The starting design is a nanobody (VHH) modelled against a bacterial DUF5615 domain-containing protein. Every structure and binding outcome here is a computed prediction, not an experimental measurement.

Target sequence: MKLLFDHNLSPRLVERLVDLYPNSNHLYLMGLDQASDQVIWETAKLQDYLIVTKDSDFNELLILKGFPPKIIWIRLGNCTTKAIESLLRDNYEIILTFLQNNVMRIIALS

Starting nanobody: QVQLQESGGGLVQAGGSLRLSCAASGSTSNIKFMGWYRQAPGKQREFVAISTSERTYYAGSVKGRFTISRDNAKNTVYLQMNSLEPEDTAVYYCNVYVGGQWYWGQGTQVTVSA

Computed backbone of the complex, before any changes:
């Protein structure tokens, strides 16, 4: 299960979660920090990522284009990278179940 | 474009040791992560160990028995595997992160006999 973190999340999450979410990536590390949402969407689709974001902007694109990719929506507000790491660790089994679901397109975590 | 060359696999008796090596070549400036995954027959590929710029990480099943190390001058990662058990039998894959991309090796077979 591999994650794509948007630019509002720390690139350090790739390293901090490497044991549980191997082969994850971040838009800045990929050189995609200036790419359109459509390019990001297609990249996540082609490379089999789950998008992790704090913004609702990808929710609209999901409605228009469907899935894959699926979206993990972080609803913690202003929070530390450690809080986001803990949230993703604590919810690993729920996210795994979500990934295997053929109907759900987005999961909100708080 | 990065190429990975793995070596050091083979057949060993339980309780024995092996050292795996993986050399990265090509566009290898500033390799951020180098690590090892494995896949046993009929199972999914699983995390073994990874070396990042700051830390090393190990799967719980290998912690204390396996040691990962890097030689950055040679762009090479090693896995020292001690106290091998039959359950460690798998194809071991090298995995590196560089230039915003993950790369995989072809794998090397490790077989641990009782």
């Amino acid at each position: 299960m591999k994650l794509l973190f948007d630019h509002n999340l720390s690139p350090r999450l790739v390293e901090r979660l490497v044991d549980l979410y191997p082969n994850s990536n971040h838009l800045y590390l990929m050189g995609l920090d200036q790419a359109s949402d459509q390019v990001i969407w297609e990249t996540a689709k082609l490379q089999d990522y789950l998008i992790v974001t704090k913004d609702s902007d990808f929710n609209e694109l999901l409605i228009l284009k469907g899935f894959p990719p699926k979206i993990i929506w972080i609803r913690l507000g202003n929070c530390t990278t450690k809080a986001i790491e803990s949230l993703l660790r604590d919810n690993y089994e729920i996210i795994l179940t979500f990934l295997q679901n053929n109907v759900m397109r987005i999961i909100a975590l708080s | 474009q990065v190429q990975l060359q793995e070596s050091g696999g083979g057949l060993v008796q339980a309780g024995g040791s092996l050292r795996l090596s993986c050399a990265a070549s090509g566009s290898t400036s500033n390799i951020k992560f180098m690590g090892w995954y494995r896949q046993a027959p009929g199972k999914q590929r699983e995390f073994v160990a990874i070396s990042t710029s700051e830390r090393t990480y190990y799967a719980g099943s290998v912690k204390g028995r396996f040691t990962i190390s890097r030689d950055n001058a040679k762009n090479t990662v090693y896995l020292q595997m001690n106290s091998l058990e039959p359950e460690d039998t798998a194809v071991y894959y090298c995995n590196v992160y560089v230039g915003g991309q993950w790369y995989w090796g072809q794998g090397t077979q490790v077989t641990v006999s009782a």

Residues are numbered sequentially along each chain, not by an antibody scheme, and every swap is in the binder.

The binder lies across a target helix and the loop after it. On the helix, binder F33 in CDR1 covers V14 and E15, while framework F47 and CDR2 residues I50, T52 and Y57 spread over E15, V18 and D19. On the loop, framework Y37 and W104 rest against target P22 and N23, and CDR3 residues N95, Y97, G100 and W102 hydrogen-bond along N23 to N25. This is the first working design, the best so far, against which a variant is compared.

What happens with S to I at position 53 and Y to L at position 97?

Prediction: The variant scores far below the working design and has no reliable pose. Binder S53 in CDR2 has no steady contact to lose, but Y97 hydrogen-bonds to target N25 and packs against N25 and L29. Leucine is shorter and cannot form that bond, though either swap could be responsible.

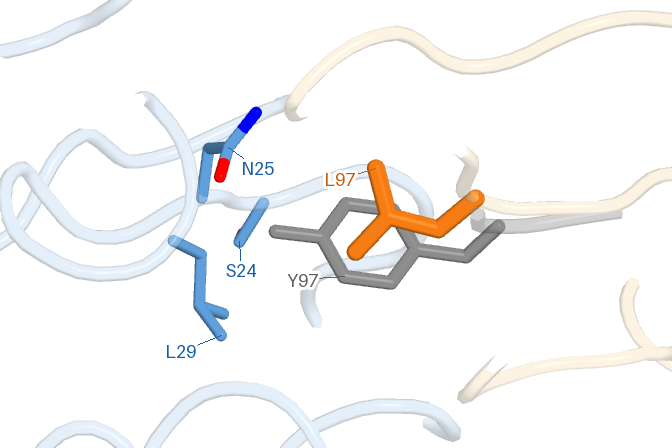
Y to L at position 97 near target S24, N25 and L29, with the old side chain gray, the new one orange and the target blue. Dashes in these pictures mark polar contacts in a single prediction; a bond that most other predictions lack is treated as absent in the text.

How about E to Q at position 54 with W to F at position 102?

Prediction: The modelled interaction gets much weaker, with no dependable placement. Glutamine removes the negative charge that binder E54 holds near target E15, which ought to help. Phenylalanine, however, lacks the ring NH of W102, a residue that hydrogen-bonds to the target backbone at N23 and S24.

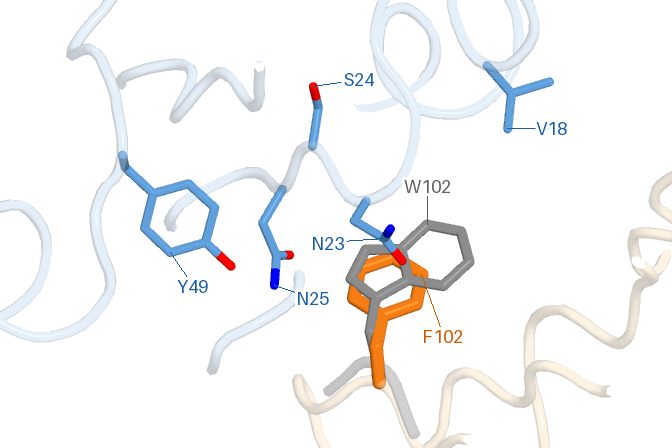
W to F at position 102, beside target N23, S24 and N25.

What if E to V at position 54 accompanies W to F at position 102?

Prediction: This variant also scores far below the working design, and its pose is uncertain. Polar and hydrophobic replacements for binder E54 fare alike, so suspicion falls on the shared loss of W102 from the target loop.

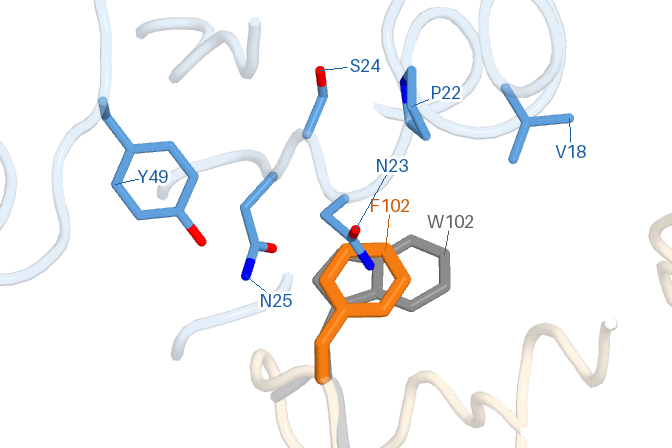
W to F at position 102, overlaid on the earlier pose near target P22, N23 and S24.

What comes of Y to L at position 97 and W to H at position 102?

Prediction: The modelled interaction weakens sharply, leaving no trustworthy pose. Both CDR3 aromatics that bond to the target's N23 to N25 stretch change at once. Histidine can donate a hydrogen bond, but its smaller ring may not reach as tryptophan does.

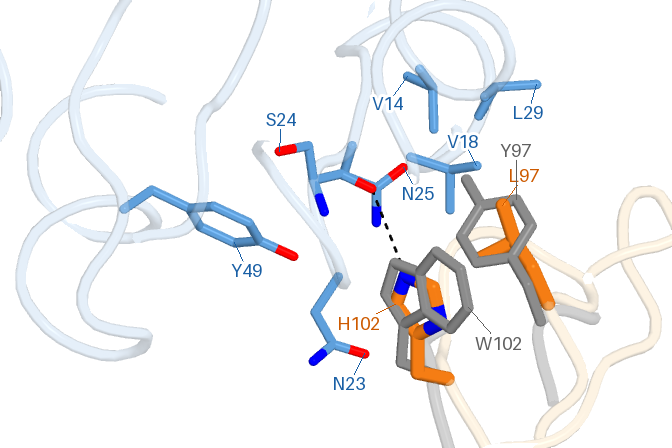
W to H at position 102 and Y to L at position 97, with target N23, S24, N25 and L29.

Take K to R at position 32, E to W at position 54 and Y to K at position 57. What follows?

Prediction: The variant scores far above the working design and replaces it. In CDR1, R32 packs against target L29, which K32 only grazes. W54 just brushes target E15, but removes the like charge beside it. Binder K57 trades tyrosine's packing on target V18 and D19 for hydrogen bonds to the backbone of E15 and R16, despite the positive target R89 nearby.

The framework also engages more: Y37 bonds to the target's V18 backbone, F47 packs on V18 and W104 bonds to N23. Binder F33 loses target V14, and N95 and W102 lose their bonds to target N23. Charge relief and new backbone bonds plausibly outweigh these losses, but no swap can be credited alone.

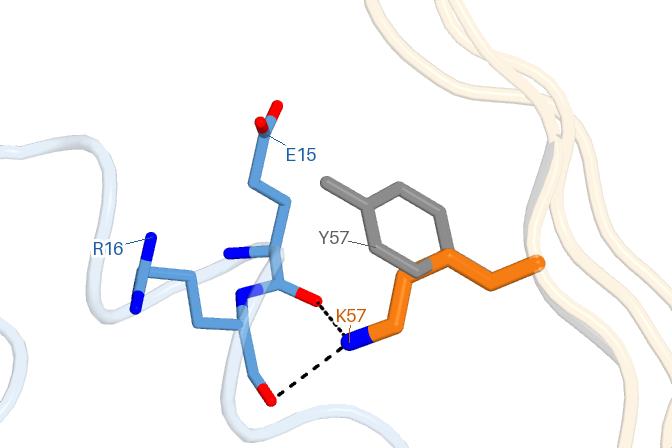
Y to K at position 57 near target E15 and R16, with the earlier binder overlaid on the variant's pose.

What do S to D at position 53 and R to G at position 55 do?

Prediction: The modelled interaction gets stronger, and both swaps join the working design. Neither new CDR2 residue touches the target steadily. Binder R55 sits near the likewise positive target R16, so removing it may ease repulsion. Meanwhile binder F33 shifts from target E15 to L29, where R32 loosens its hold.

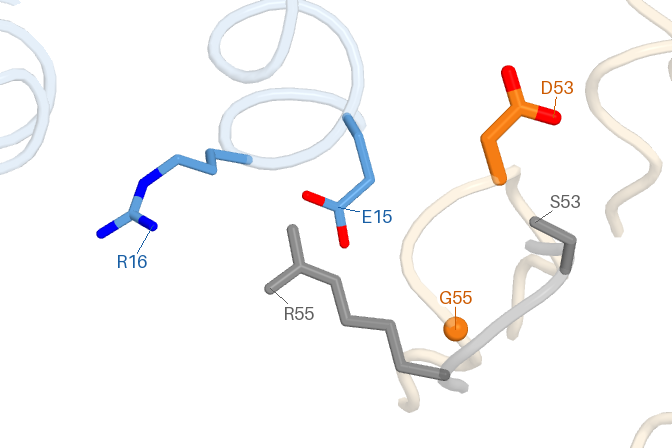
R to G at position 55 and S to D at position 53, with target E15 and R16.

How does the binder fare with F to I at position 33 and K to W at position 57?

Prediction: It scores far below the working design, without a credible pose. Isoleucine offers target L29 less surface than the F33 ring does. Tryptophan escapes the charge of target R89, but is probably a poor substitute for the flexible lysine that bonds to the R16 backbone.

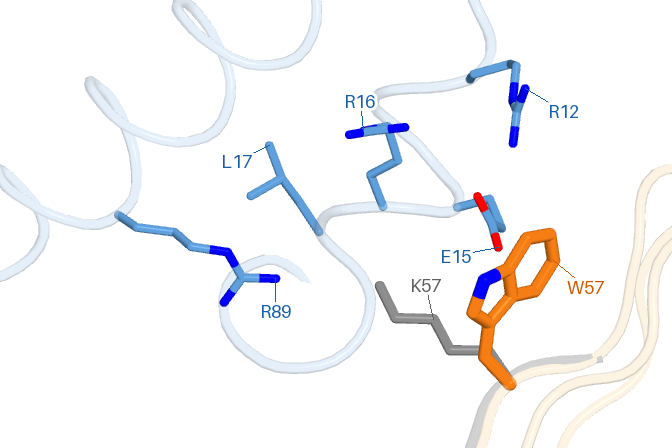
K to W at position 57, overlaid on the earlier pose near target E15, R16 and R89.

And with F to L at position 33 and T to R at position 52?

Prediction: The modelled interaction is much weaker. Binder L33 packs on target E15 instead of L29, and R52 packs on E15 as threonine does, without a salt bridge. Binder K57 gains a salt bridge to target D19, and W102 reaches V18. These contacts do not explain so large a drop.

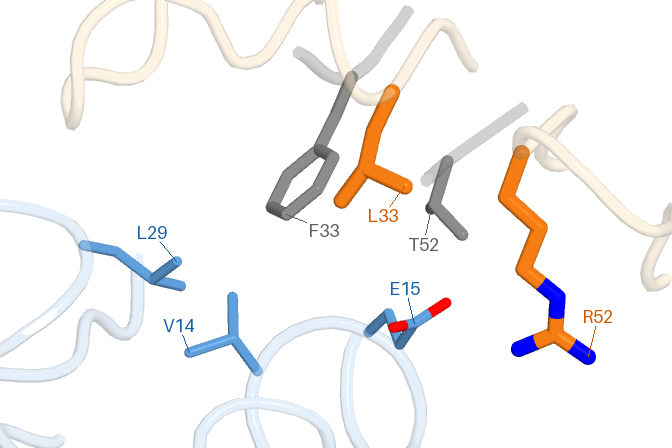
F to L at position 33 and T to R at position 52, with target V14, E15 and L29.

What is the effect of F to I at position 33 and Y to N at position 97?

Prediction: The variant scores below the working design. Binder I33 only skims target V14 and L29, and N97 hardly reaches N25, so both shorter side chains seem to leave the surface underfilled. Binder Y37 also loses its bond to the target's V18 backbone. New packing of binder R32 on target Y28 and L29, and a bond from T52 to target E15, do not compensate.

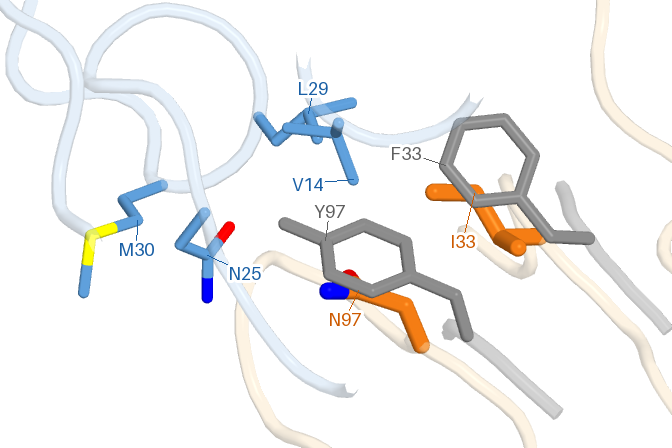
Y to N at position 97 and F to I at position 33, with target V14, N25 and L29.

Where do K to P at position 57 and Y to G at position 97 lead?

Prediction: The modelled interaction gets far weaker. Proline packs on target E15 but has no donor for the R16 backbone, and glycine gives up tyrosine's contacts with target N25 and L29. Those losses appear to outweigh gains by binder R32, F33 and T52 on target L29, V14 and E15, respectively.

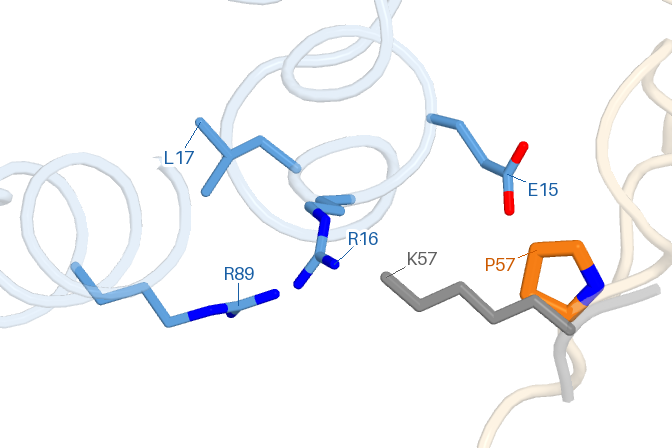
K to P at position 57, beside target E15, R16 and R89.

What about Y to W at position 97 with W to F at position 102?

Prediction: The pair scores far below the working design and yields no convincing pose. Both sites stay aromatic, but tryptophan may be too broad beside target N25 and L29, and phenylalanine cannot keep the bond from W102 to the target's S24 backbone.

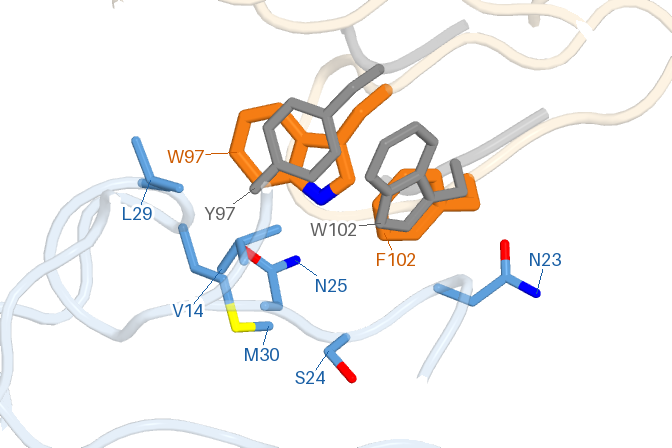
Y to W at position 97 and W to F at position 102, with target N23, S24, N25 and L29.

What results from F to R at position 33 and I to D at position 50?

Prediction: The modelled interaction weakens greatly, and the placement is unreliable. Binder F33 and I50 cover target L29 and V18. Charged groups there would probably shed water without finding a partner on those hydrophobic side chains.

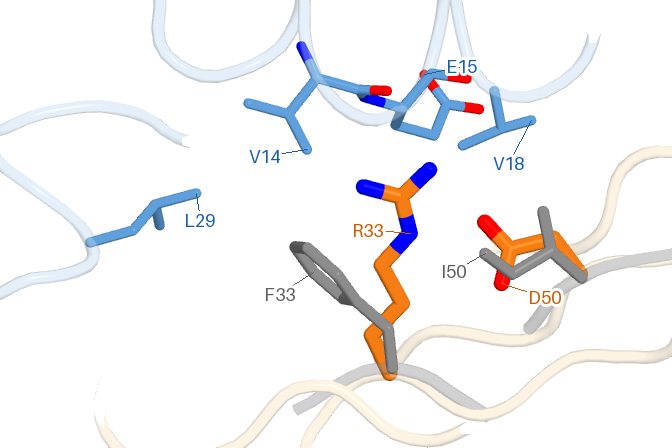
F to R at position 33 and I to D at position 50, overlaid on the earlier pose near target V18 and L29.

How do R to E at position 32, T to N at position 52 and W to Y at position 102 combine?

Prediction: Together they score far below the working design, with no settled pose. Binder R32 only grazes target L29, and T52 packs on E15. W102 has more to lose at target N23 and S24, and tyrosine's hydroxyl would put a donor in a different place. The individual effects cannot be separated.

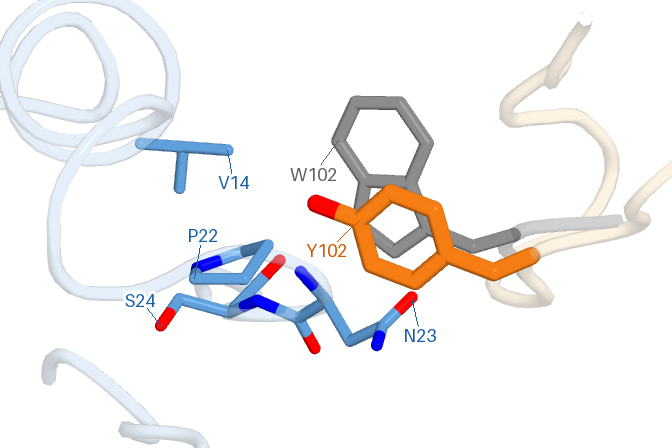
W to Y at position 102, overlaid on the earlier pose near target P22, N23 and S24.

Consider W to E at position 54, G to W at position 100 and W to L at position 102. What happens?

Prediction: The modelled interaction is far weaker, and no pose is dependable. In the working design, binder W54 now packs on target P11, R12 and E15; glutamate would shrink that cover and restore the like charge. A bulky ring may crowd the backbone bond from G100 to target N25, while leucine cannot bond to S24 as W102 does.

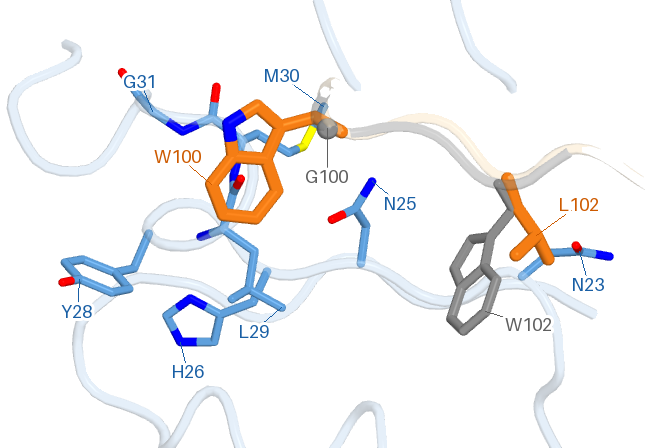
G to W at position 100 and W to L at position 102, overlaid on the earlier pose near target N23, N25 and L29.

What do K to I at position 57 and W to T at position 102 bring?

Prediction: The variant scores well below the working design, a large drop with no reliable pose. Isoleucine has no side-chain donor for the target's R16 backbone, and threonine is probably too short to replace tryptophan at target N23 and S24.

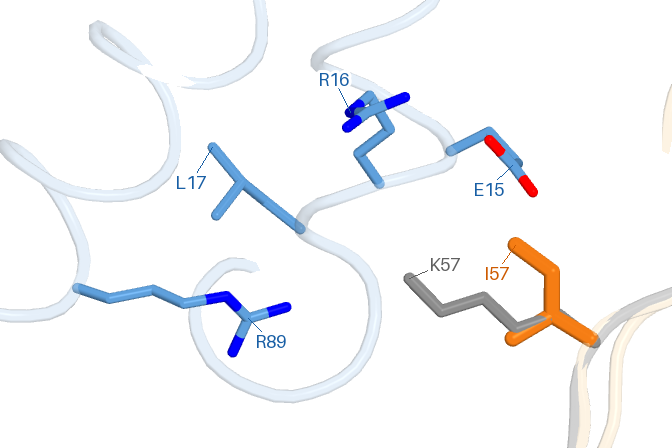
K to I at position 57, overlaid on the earlier pose near target E15, R16 and R89.

What of F to E at position 33, W to E at position 54 and Y to L at position 97?

Prediction: The modelled interaction gets much weaker, and the pose is in doubt. The binder gives up rings that cover target P11, R12, N25 and L29, and the added negative charges may be repelled by target E15.

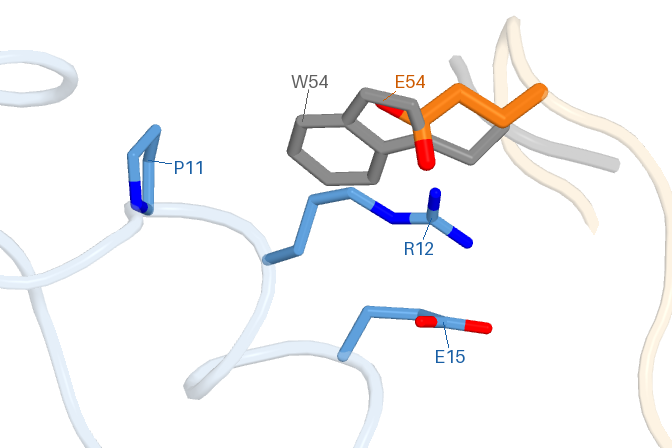
W to E at position 54, overlaid on the earlier pose near target P11, R12 and E15.

What happens with T to S at position 52 and Y to M at position 97?

Prediction: This variant scores above the working design and takes its place. Binder S52 only lightly touches target E15. M97 gives up tyrosine's contacts with target N25 but keeps the packing on L29, so that hydrogen bond appears dispensable. Binder F33 regains target V14 and E15, and N95 bonds to target N23 again. Unbranched, flexible methionine may fit where leucine and tryptophan do not, though serine could also be making room for F33.

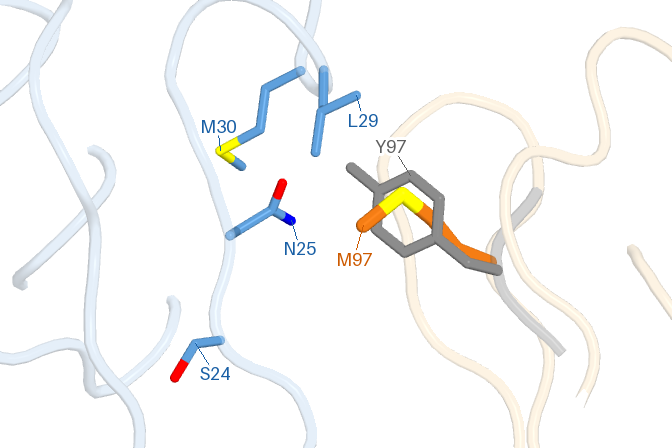
Y to M at position 97, with target N25, L29 and M30.

How do G to N at position 100 and Q to N at position 101 fare?

Prediction: The modelled interaction gets weaker. In CDR3, N100 keeps the backbone bond to target N25 and adds packing on M30, while N101 brushes only target Q47 instead of both M30 and Q47. Binder R32 packs on target L29 and bonds to its backbone, but M97 loses L29, a possible reason for the decline.

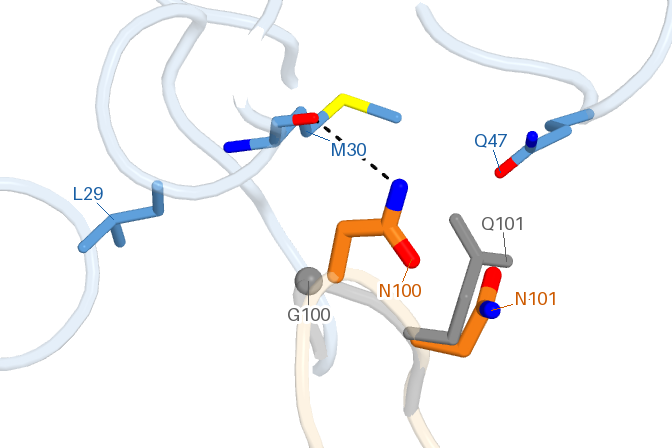
G to N at position 100 and Q to N at position 101, with target L29, M30 and Q47.

What follows from R to K at position 32, F to G at position 33 and K to R at position 57?

Prediction: The variant scores below the working design. Glycine abandons the packing of F33 on target V14, E15 and L29, a plausible cause. Binder K32 packs on L29, and R57 packs against and bonds to the backbone of target E15 and R16, still near R89. Binder I50, W54 and W102 gain contacts, but Y37, N95 and M97 lose theirs with target P22, N23 and L29, respectively.

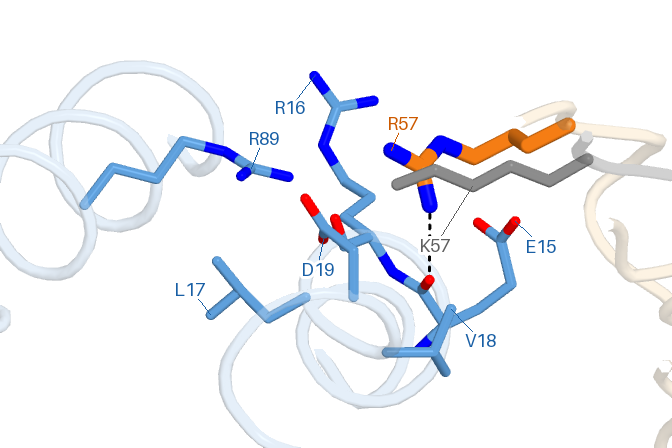
K to R at position 57, with target E15, R16 and R89.

The best design overall carries R32, S52, D53, W54, G55, K57 and M97. It scores far above the starting design and has a confidently predicted interface.

Final nanobody: QVQLQESGGGLVQAGGSLRLSCAASGSTSNIRFMGWYRQAPGKQREFVAISSDWGTKYAGSVKGRFTISRDNAKNTVYLQMNSLEPEDTAVYYCNVMVGGQWYWGQGTQVTVSA

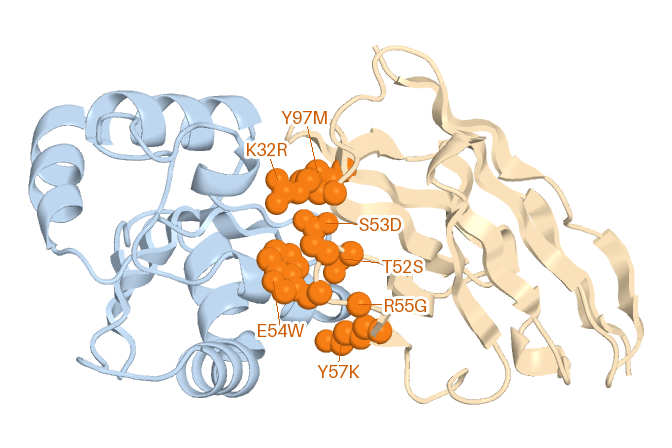
The whole final complex, with the target pale blue, the binder pale orange and side chains that differ from the start as orange spheres.

What does this target want from a binder? The predictions favor hydrophobic cover for its V14, V18 and L29, supplied by binder F33, F47, I50 and M97, plus W54 over target P11, R12 and E15. They favor a long, flexible donor such as lysine at binder position 57 for the target's R16 backbone, and Y37 for the V18 backbone and P22. Along the target's N23 to N25 loop, they favor hydrogen bonds from binder N95, W102, W104 and the backbone of G100.

They disfavor like charges near target E15 and R16, charges on the hydrophobic patches, smaller residues at binder position 33, and leucine, asparagine, glycine or tryptophan at 97. Every variant that replaces binder W102 scores far below its working design. Because swaps always come in groups, these preferences are inferences from patterns rather than isolated effects.